Biochemist: The target is a tail fiber assembly protein from Pectobacterium zantedeschiae, with this sequence: MGKWVTDLEAQRQTLIVNKKSELNTRLSQASERIQVLSDAIELNLATEEEKNELKAWRNYRLQLSRVDINSEQFVFPDIPSLA

The starting design is a 94-residue minibinder: SLSPLYNFIKKFDFDIDTLEEMIEDVNTYFRMLNSMLSQYQKQKQQVGAGGKKKQKQIQKFINYLYKILEELLKILELLMEKLKKKEEKEKQQQ

In silico complex, binder last:
């Protein structure tokens, strides 16, 4: 019994650390793409596709910021289909 | 989904030896899936800017692996709860 208690806690922590790292990576990806698309809009160089993409990435970043990694119902949001 | 496995384990009573075997099996699967996760994360990093469709496919599989890992933790917790109760019950009968 005691050896599996240590394994369970280690595996739970590994999963939490991995989820946090993945979430941060996806937040960085979203922020980088949002910045480029925002620049295109500010310069009046954005296509209609790029304007729609910005909206999708902003929604995605917002979803990522609200994710509770400790929730039993945790699910990573899907990356925008236009990416 | 591992819901059928979880429900099966919850429904039936198992002896201590069987519960210990199931716990070792779940731990083995957990380690295998973490290794796969690490491999796919490396693959995602190696895909260039022109591989957006491939990156999306890899990311969807990574999402799936995280889902399965979470379900395995729930199964492991259930098995450990059952083992604890079974060990306590047999102690009291001695």
């Amino acid at each position: 019994m005691g050896k599996w208690v240590t394994d369970l806690e280690a595996q739970r922590q590994t999963l939490i650390v991995n989820k946090k790292s993945e979430l941060n990576t996806r937040l960085s990806q979203a922020s980088e793409r949002i910045q480029v698309l925002s620049d295109a809009i500010e310069l009046n160089l954005a296509t209609e596709e790029e304007k729609n993409e910005l909206k999708a990435w902003r929604n995605y970043r917002l979803q990522l910021s609200r994710v509770d990694i400790n929730s039993e119902q945790f699910v990573f949001p899907d990356i925008p289909s236009l990416a | 989904s591992l819901s059928p496995l979880y429900n099966f384990i919850k429904k039936f009573d198992f002896d201590i030896d069987t519960l210990e075997e199931m716990i070792e099996d779940v731990n083995t699967y957990f380690r295998m899936l973490n290794s796969m996760l690490s491999q796919y994360q490396k693959q995602k990093q190696q895909v260039g800017a022109g591989g957006k469709k491939k990156q999306k496919q890899i990311q969807k599989f990574i999402n799936y692996l995280y889902k399965i890992l979470e379900e395995l933790l729930k199964i492991l917790e259930l098995l450990m709860e059952k083992l604890k109760k079974k060990e306590e019950k047999e102690k009291q009968q001695q």

Where do they meet?

Structural biologist: Every structure and binding effect here is predicted, not measured. The binder's second and third helices lie along a helical stretch of the target, from hydrophobic W4, V5 and L8, past Q11, R12 and L15, to charged K19, E22 and R26. Target loop residues F76 and I79 flank the site. Each candidate carries replacements in the binder and is compared with the reference, the best design so far.

Biochemist: What should N27S, in the second helix, do to target engagement?

Structural biologist: Probably weaken it, so the starting design remains the reference. Binder N27 hydrogen-bonds to target Q11. The shorter serine bonds to target D7 instead, keeping Q11 through a backbone bond. Polar contacts appear elsewhere, but binder Q59 leaves target R26 and I79. Asparagine's reach may suit this spot better.

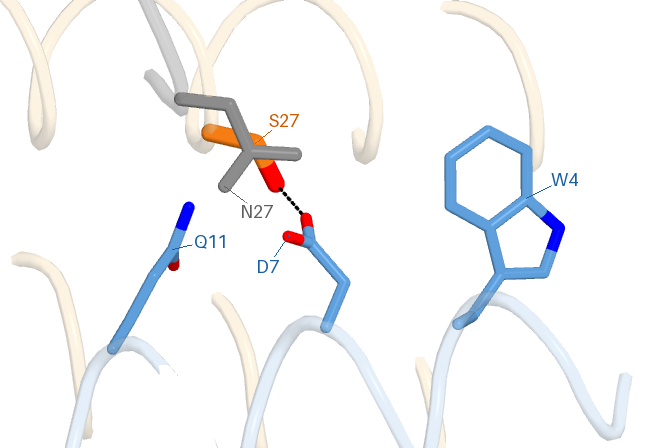
N27S near target W4, D7 and Q11, with the old side chain gray, the new one orange and target residues blue. The close-ups each come from a single predicted structure, whose polar contacts are dashed; the text follows the consensus of the predictions, so the two can differ.

Biochemist: Does the E70R+E87Y candidate hold the target more tightly?

Structural biologist: Seemingly not; its predicted grip loosens sharply, with no reliable pose, and it is dropped. In the third helix, binder E70 rests against target L15 and forms a salt bridge with K19, whereas binder E87 only grazes target M1. Arginine facing that lysine could be repulsive, though the replacements aren't separated.

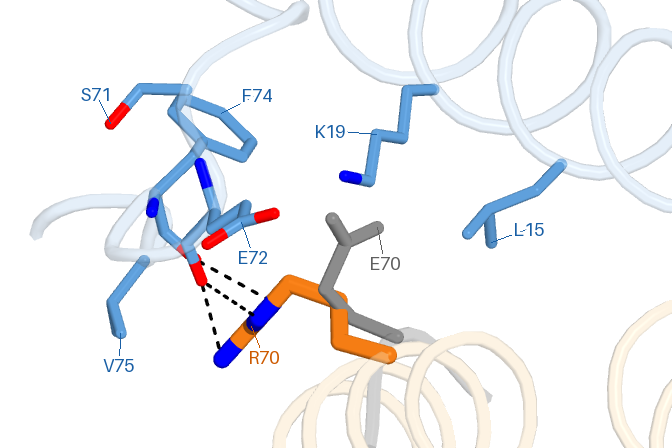
E70R, with target residues including L15, K19 and E72.

Biochemist: Which direction does binding move with K52I+L83M?

Structural biologist: Downward, in the prediction, so the reference stands. In the third helix, binder K52 sits near the like-charged target R33; isoleucine removes that charge but only brushes target S81 and A83. Binder M83 lacks leucine's contacts with target M1 and W4. The pose shifts, and second-helix contacts with target W4, Q11 and E22 disappear, perhaps outweighing new ones along the target's loop.

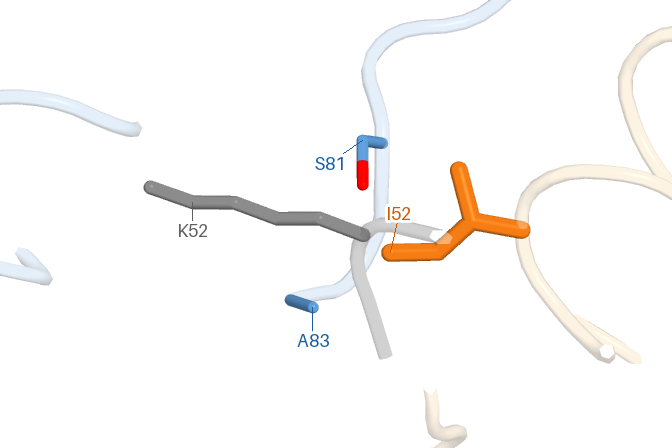
K52I near target S81 and A83, with the old binder laid onto the new pose.

Biochemist: What do you expect from K44Q?

Structural biologist: Probably stronger engagement, and this becomes the reference. Binder K44, on the second helix, forms a salt bridge with target E22 but also approaches positive R26. Glutamine touches both only lightly, while binder Q59 moves from target R26 to D78 and the I79 backbone. Relieving repulsion may be worth more than the salt bridge.

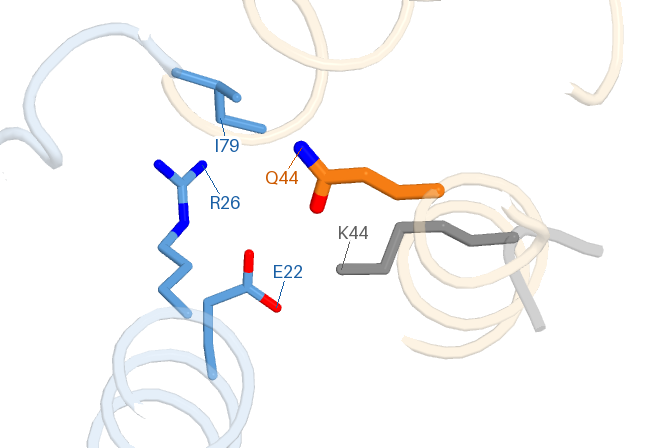
K44Q beside target E22, R26 and I79.

Biochemist: Does L83M alone tighten the hold?

Structural biologist: Seemingly not; the predicted grip stays similar, so leucine stays. Methionine, also hydrophobic, covers the same target M1 and W4. That casts suspicion on K52I in the earlier pair, although the reference has since changed.

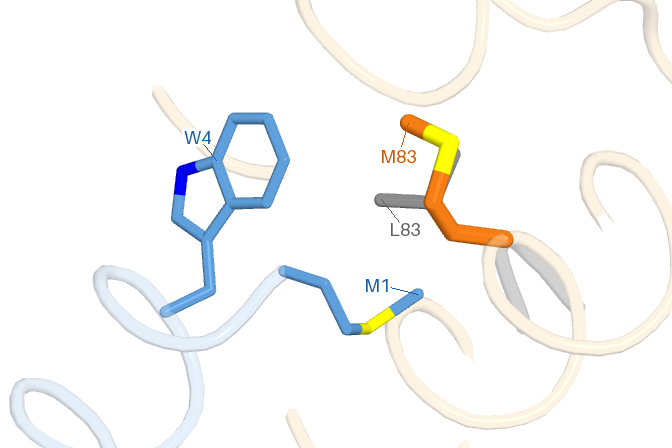
L83M next to target M1 and W4.

Biochemist: Which way does binding go with I23G+K52M?

Structural biologist: Upward, as modelled, and both enter the reference. In the second helix, glycine gives up most of isoleucine's contact with target W4, but binder E20 gains hydrogen bonds to target W4 and the G2 backbone. Binder K52 only skims target S81, whereas methionine nestles against target W57 and L82. Its flexible, unbranched chain may fit where isoleucine's doesn't, but neither replacement is isolated.

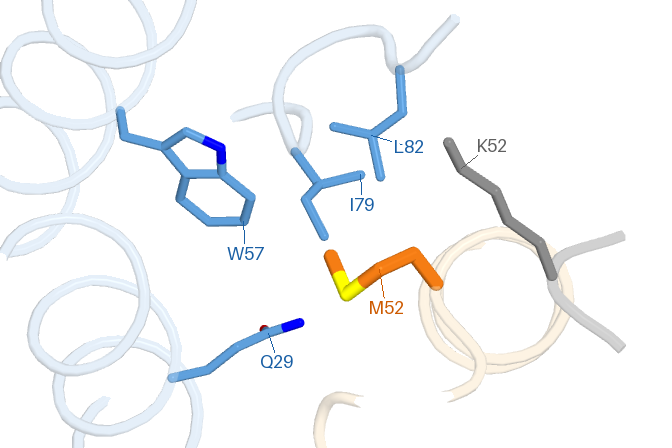
K52M among target Q29, W57, I79 and L82, with the old binder laid onto the new pose.

Biochemist: Predict the consequence of G23I+E70D.

Structural biologist: Probably no change in engagement, and neither is adopted here. Restoring isoleucine recovers contact with target W4, while binder E20 loses its hydrogen bonds to target G2 and W4. Aspartate, though shorter than glutamate, still pairs with target K19, so either acid appears to serve.

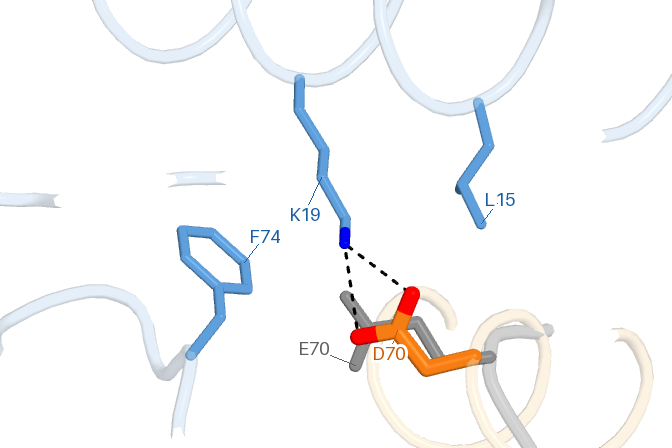
E70D near target L15, K19 and F74.

Biochemist: Does F30W+E70D grip more tightly?

Structural biologist: Seemingly yes; the predicted hold improves, and both join the reference. Tryptophan, in the second helix, lies against target Q11 as phenylalanine does, and binder D70 keeps the bridge to target K19. The larger ring may bury more surface, but it isn't tested alone. The contacts offer little explanation, and binder M52 even loses target W57.

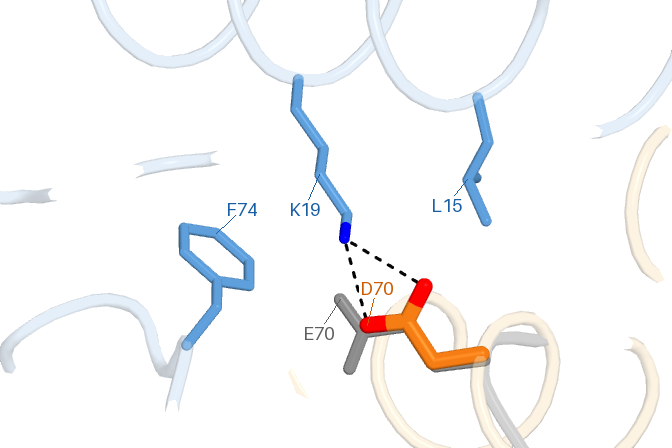
E70D alongside target L15, K19 and F74.

Biochemist: Where does binding move with G23M?

Structural biologist: Nowhere; the prediction stays flat, and glycine remains. Methionine reaches target W4, and binder E24 gains a salt bridge with target K3, but binder E20 loses target M1 and G2. As with isoleucine, filling this space seems to trade one contact for another.

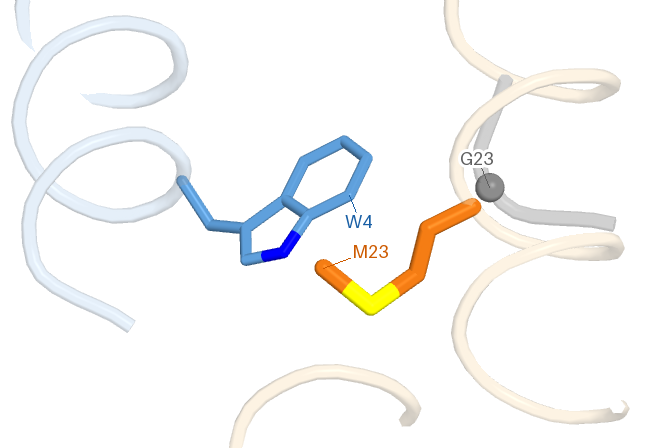
G23M beside target W4.

Biochemist: What is the forecast for E20R+Q59M?

Structural biologist: Probably much weaker engagement, with no credible pose, so the reference holds. Binder E20, on the second helix, hydrogen-bonds to target G2 and W4; binder Q59, on the third, leans on target R26 and I79. Arginine reverses a charge near target K3, and methionine removes an amide beside target R26. Either could be responsible.

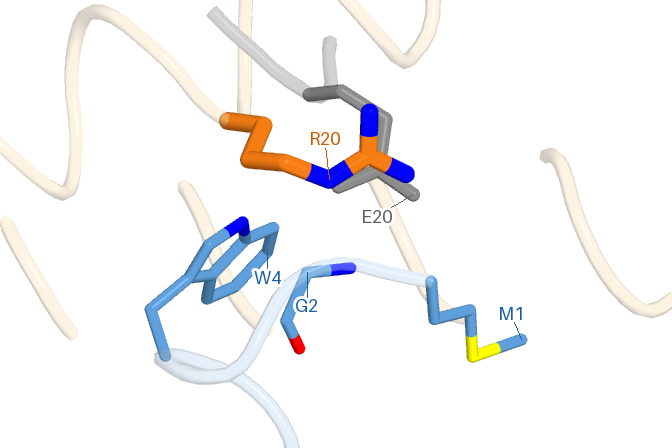
E20R near target M1, G2 and W4, with the variant laid onto the earlier design's pose.

Biochemist: Is the hold tighter with Q44N+N63W?

Structural biologist: Seemingly not; the computed grip is far looser, no placement is convincing, and both are discarded. In the reference, binder Q44 now hydrogen-bonds to target E22, while third-helix N63 bonds to target R26 and touches F76. Asparagine at 44 might fall short, or tryptophan at 63 might crowd the site.

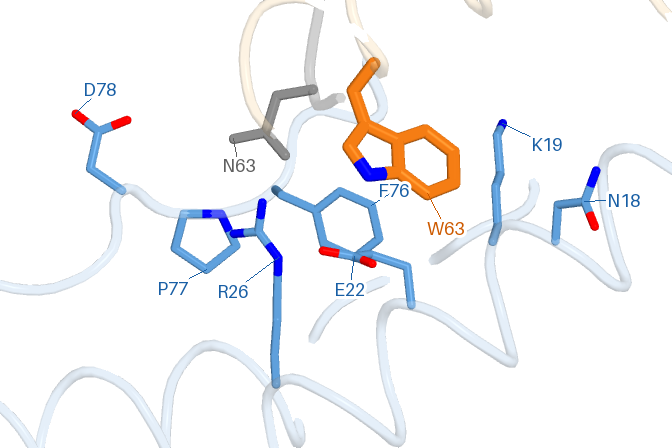
N63W, with target residues including E22, R26 and F76.

Biochemist: Which direction does N63Q+D70Y take binding?

Structural biologist: Steeply downward in the prediction, without a dependable pose, so the reference is unchanged. Glutamine lengthens the amide that meets target R26, and tyrosine removes the acid paired with target K19. Every candidate altering binder N63 or removing that acid fares badly, but always with a second replacement, so blame stays uncertain.

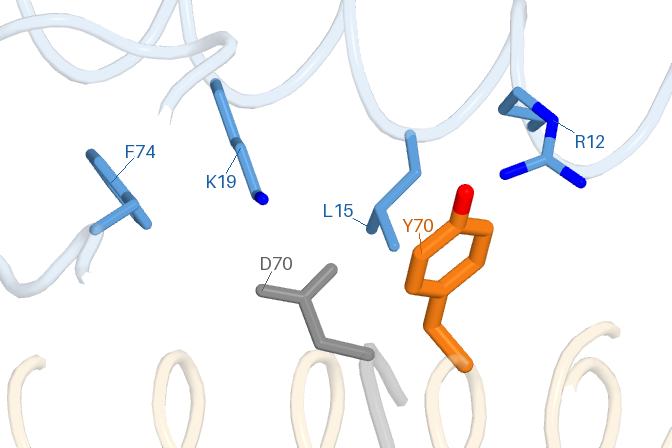
D70Y near target R12, L15, K19 and F74, with the variant laid onto the earlier design's pose.

Biochemist: Predict engagement for E20N+Q59N+Y66L+M80K.

Structural biologist: Probably stronger, and all four pass into the reference. Binder N20 keeps a hydrogen bond to target W4 but lets go of M1 and G2. Binder N59 stays against target R26, adding a backbone hydrogen bond and leaving I79. In the third helix, Y66 contacts target L15, N18, K19, E22 and F76 extensively, whereas leucine makes only glancing contact. Binder K80 retains methionine's contacts with target W4 and V5, presumably through its hydrocarbon stem, but loses L8.

Meanwhile, binder E24, N27 and L37 gain contacts with target K3, D7 and N18, respectively. A smaller residue at 66 may let the second helix settle closer, but no single replacement can take the credit.

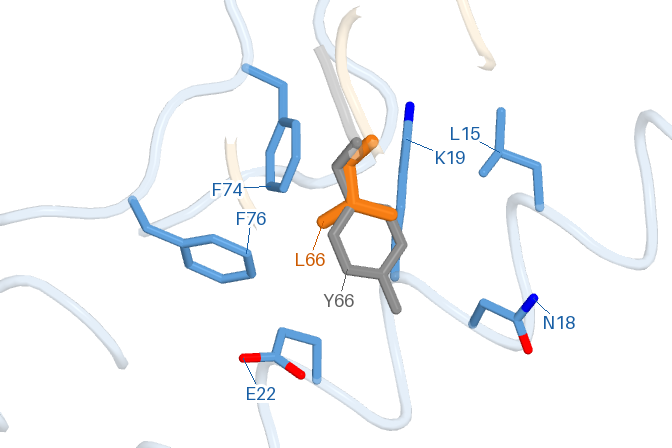
Y66L among target L15, N18, K19, E22, F74 and F76.

Biochemist: Does Q39S hold on more tightly?

Structural biologist: Seemingly not; the modelled grip is similar, and glutamine is retained. Neither side chain makes lasting contact with the target from this second-helix position, which likely explains the indifference.

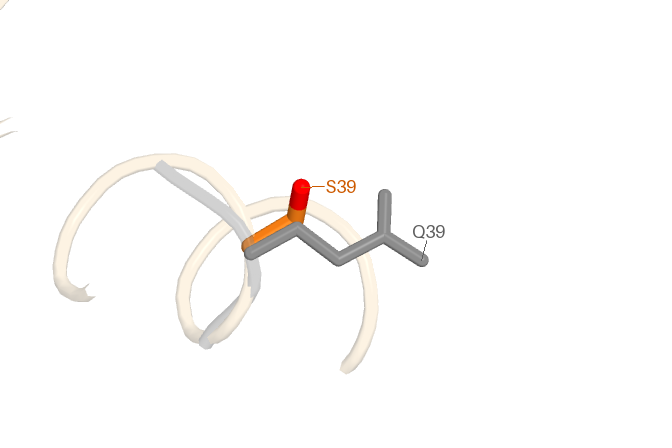
Q39S, with no target residue close enough to be drawn.

Biochemist: How does binding move with L33V+Q55L?

Structural biologist: Far downward, as computed; no trustworthy pose emerges, and the pair is rejected. Binder Q55, in the third helix, hydrogen-bonds to target Q29 and rests against I79, and leucine cannot make that bond. Binder L33 has no persistent target contact, but valine is less favorable in helices and might unsettle the second helix. The two effects can't be separated.

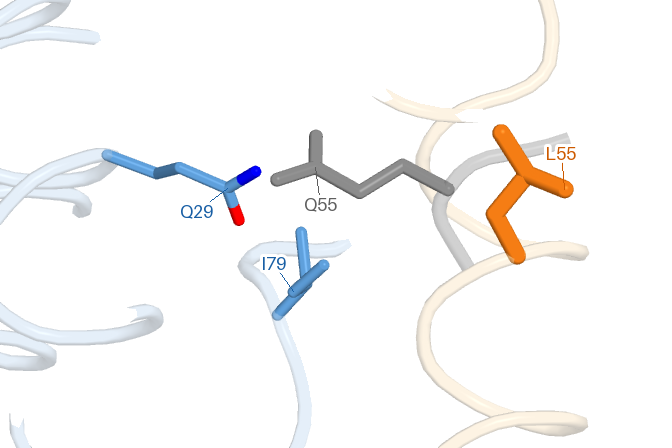
Q55L near target Q29 and I79, with the variant laid onto the earlier design's pose.

Biochemist: What should N27S+K56A do to engagement?

Structural biologist: Probably weaken it greatly, so the reference stays. Binder N27 now touches target W4 and hydrogen-bonds to D7 and Q11, while third-helix K56 merely brushes target I79 and S81. The candidate adopts a different pose, where neither new residue keeps steady contact. Serine is the likelier cause, given its earlier result alone.

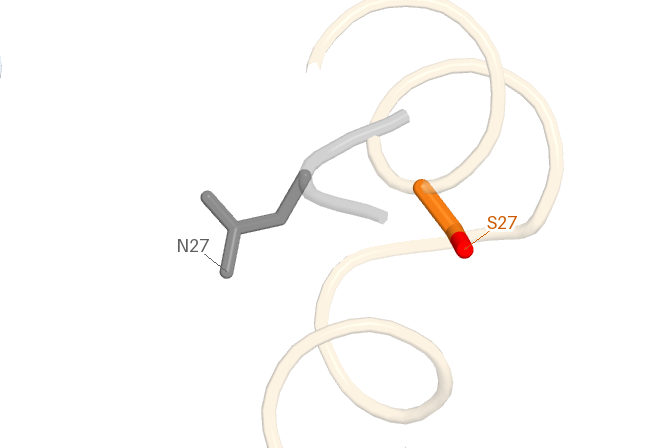
N27S, with the old binder laid onto the new pose and no target residue close enough to be drawn.

Biochemist: Does K56A+E87I strengthen the grip?

Structural biologist: Seemingly not; the predicted hold is about the same, and neither is kept. Alanine still grazes target I79, and isoleucine, unlike glutamate, settles against target M1 without evident benefit. Tolerance of K56A here further implicates N27S in the previous candidate.

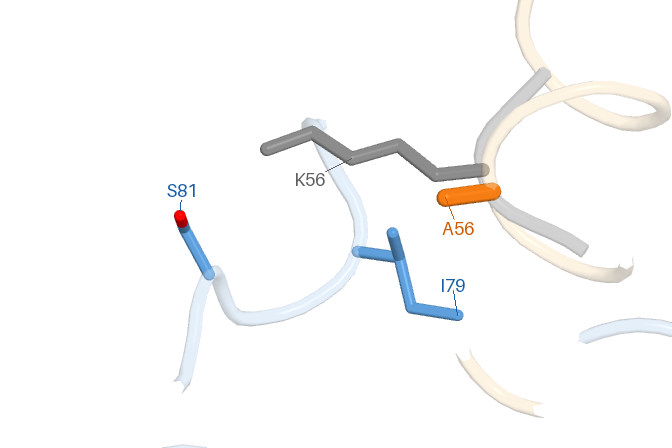
K56A beside target I79 and S81.

Biochemist: Which design comes out best overall?

Structural biologist: The one carrying E20N+I23G+F30W+K44Q+K52M+Q59N+Y66L+E70D+M80K. It has a confidently modelled interface and is predicted to bind far better than the start. Its sequence is: SLSPLYNFIKKFDFDIDTLNEMGEDVNTYWRMLNSMLSQYQKQQQQVGAGGMKKQKQINKFINYLLKILDELLKILELLKEKLKKKEEKEKQQQ

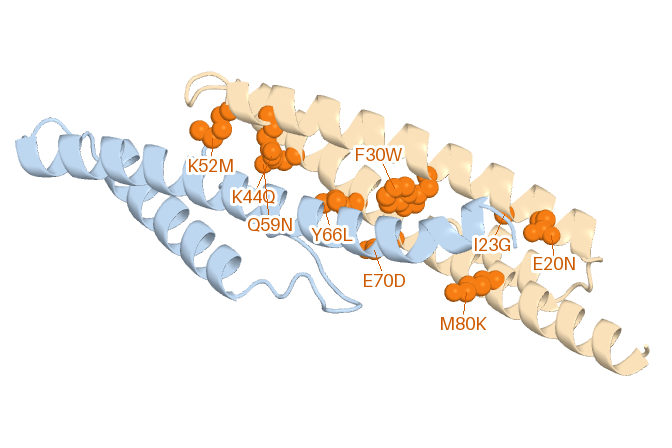
The whole final complex, with the target pale blue, the binder pale orange and side chains that differ from the start as orange spheres.

Biochemist: What does this target want from a binder?

Structural biologist: The predictions favor a hydrophobic face bordered by neutral amides and well-placed acids. Binder L69, L73, L76, L79, L83 and the stem of K80 cover target W4, V5, L8 and L15, while aromatic W30 lies against target Q11 and T14. Acids at binder 70 and 77 pair with target K19 and R12, and binder K74 meets target E72. Many of these positions are never varied, so their roles rest on the modelled contacts.

The clearest preferences are asparagine over serine at binder 27, facing target D7 and Q11, and glutamine over lysine at binder 44, near target E22 and R26. The best design also has amides at binder 20, 55, 59 and 63, meeting target W4, Q29 and R26. Binder positions 23, 39 and 56 look tolerant, and 83 accepts methionine.

The predictions argue against shortening N27 or putting positive charge at 44. More tentatively, since the evidence comes from paired replacements, they discourage removing the acid at 70, enlarging N63, placing arginine at 20 or isoleucine at 52, and making 55 or 59 hydrophobic.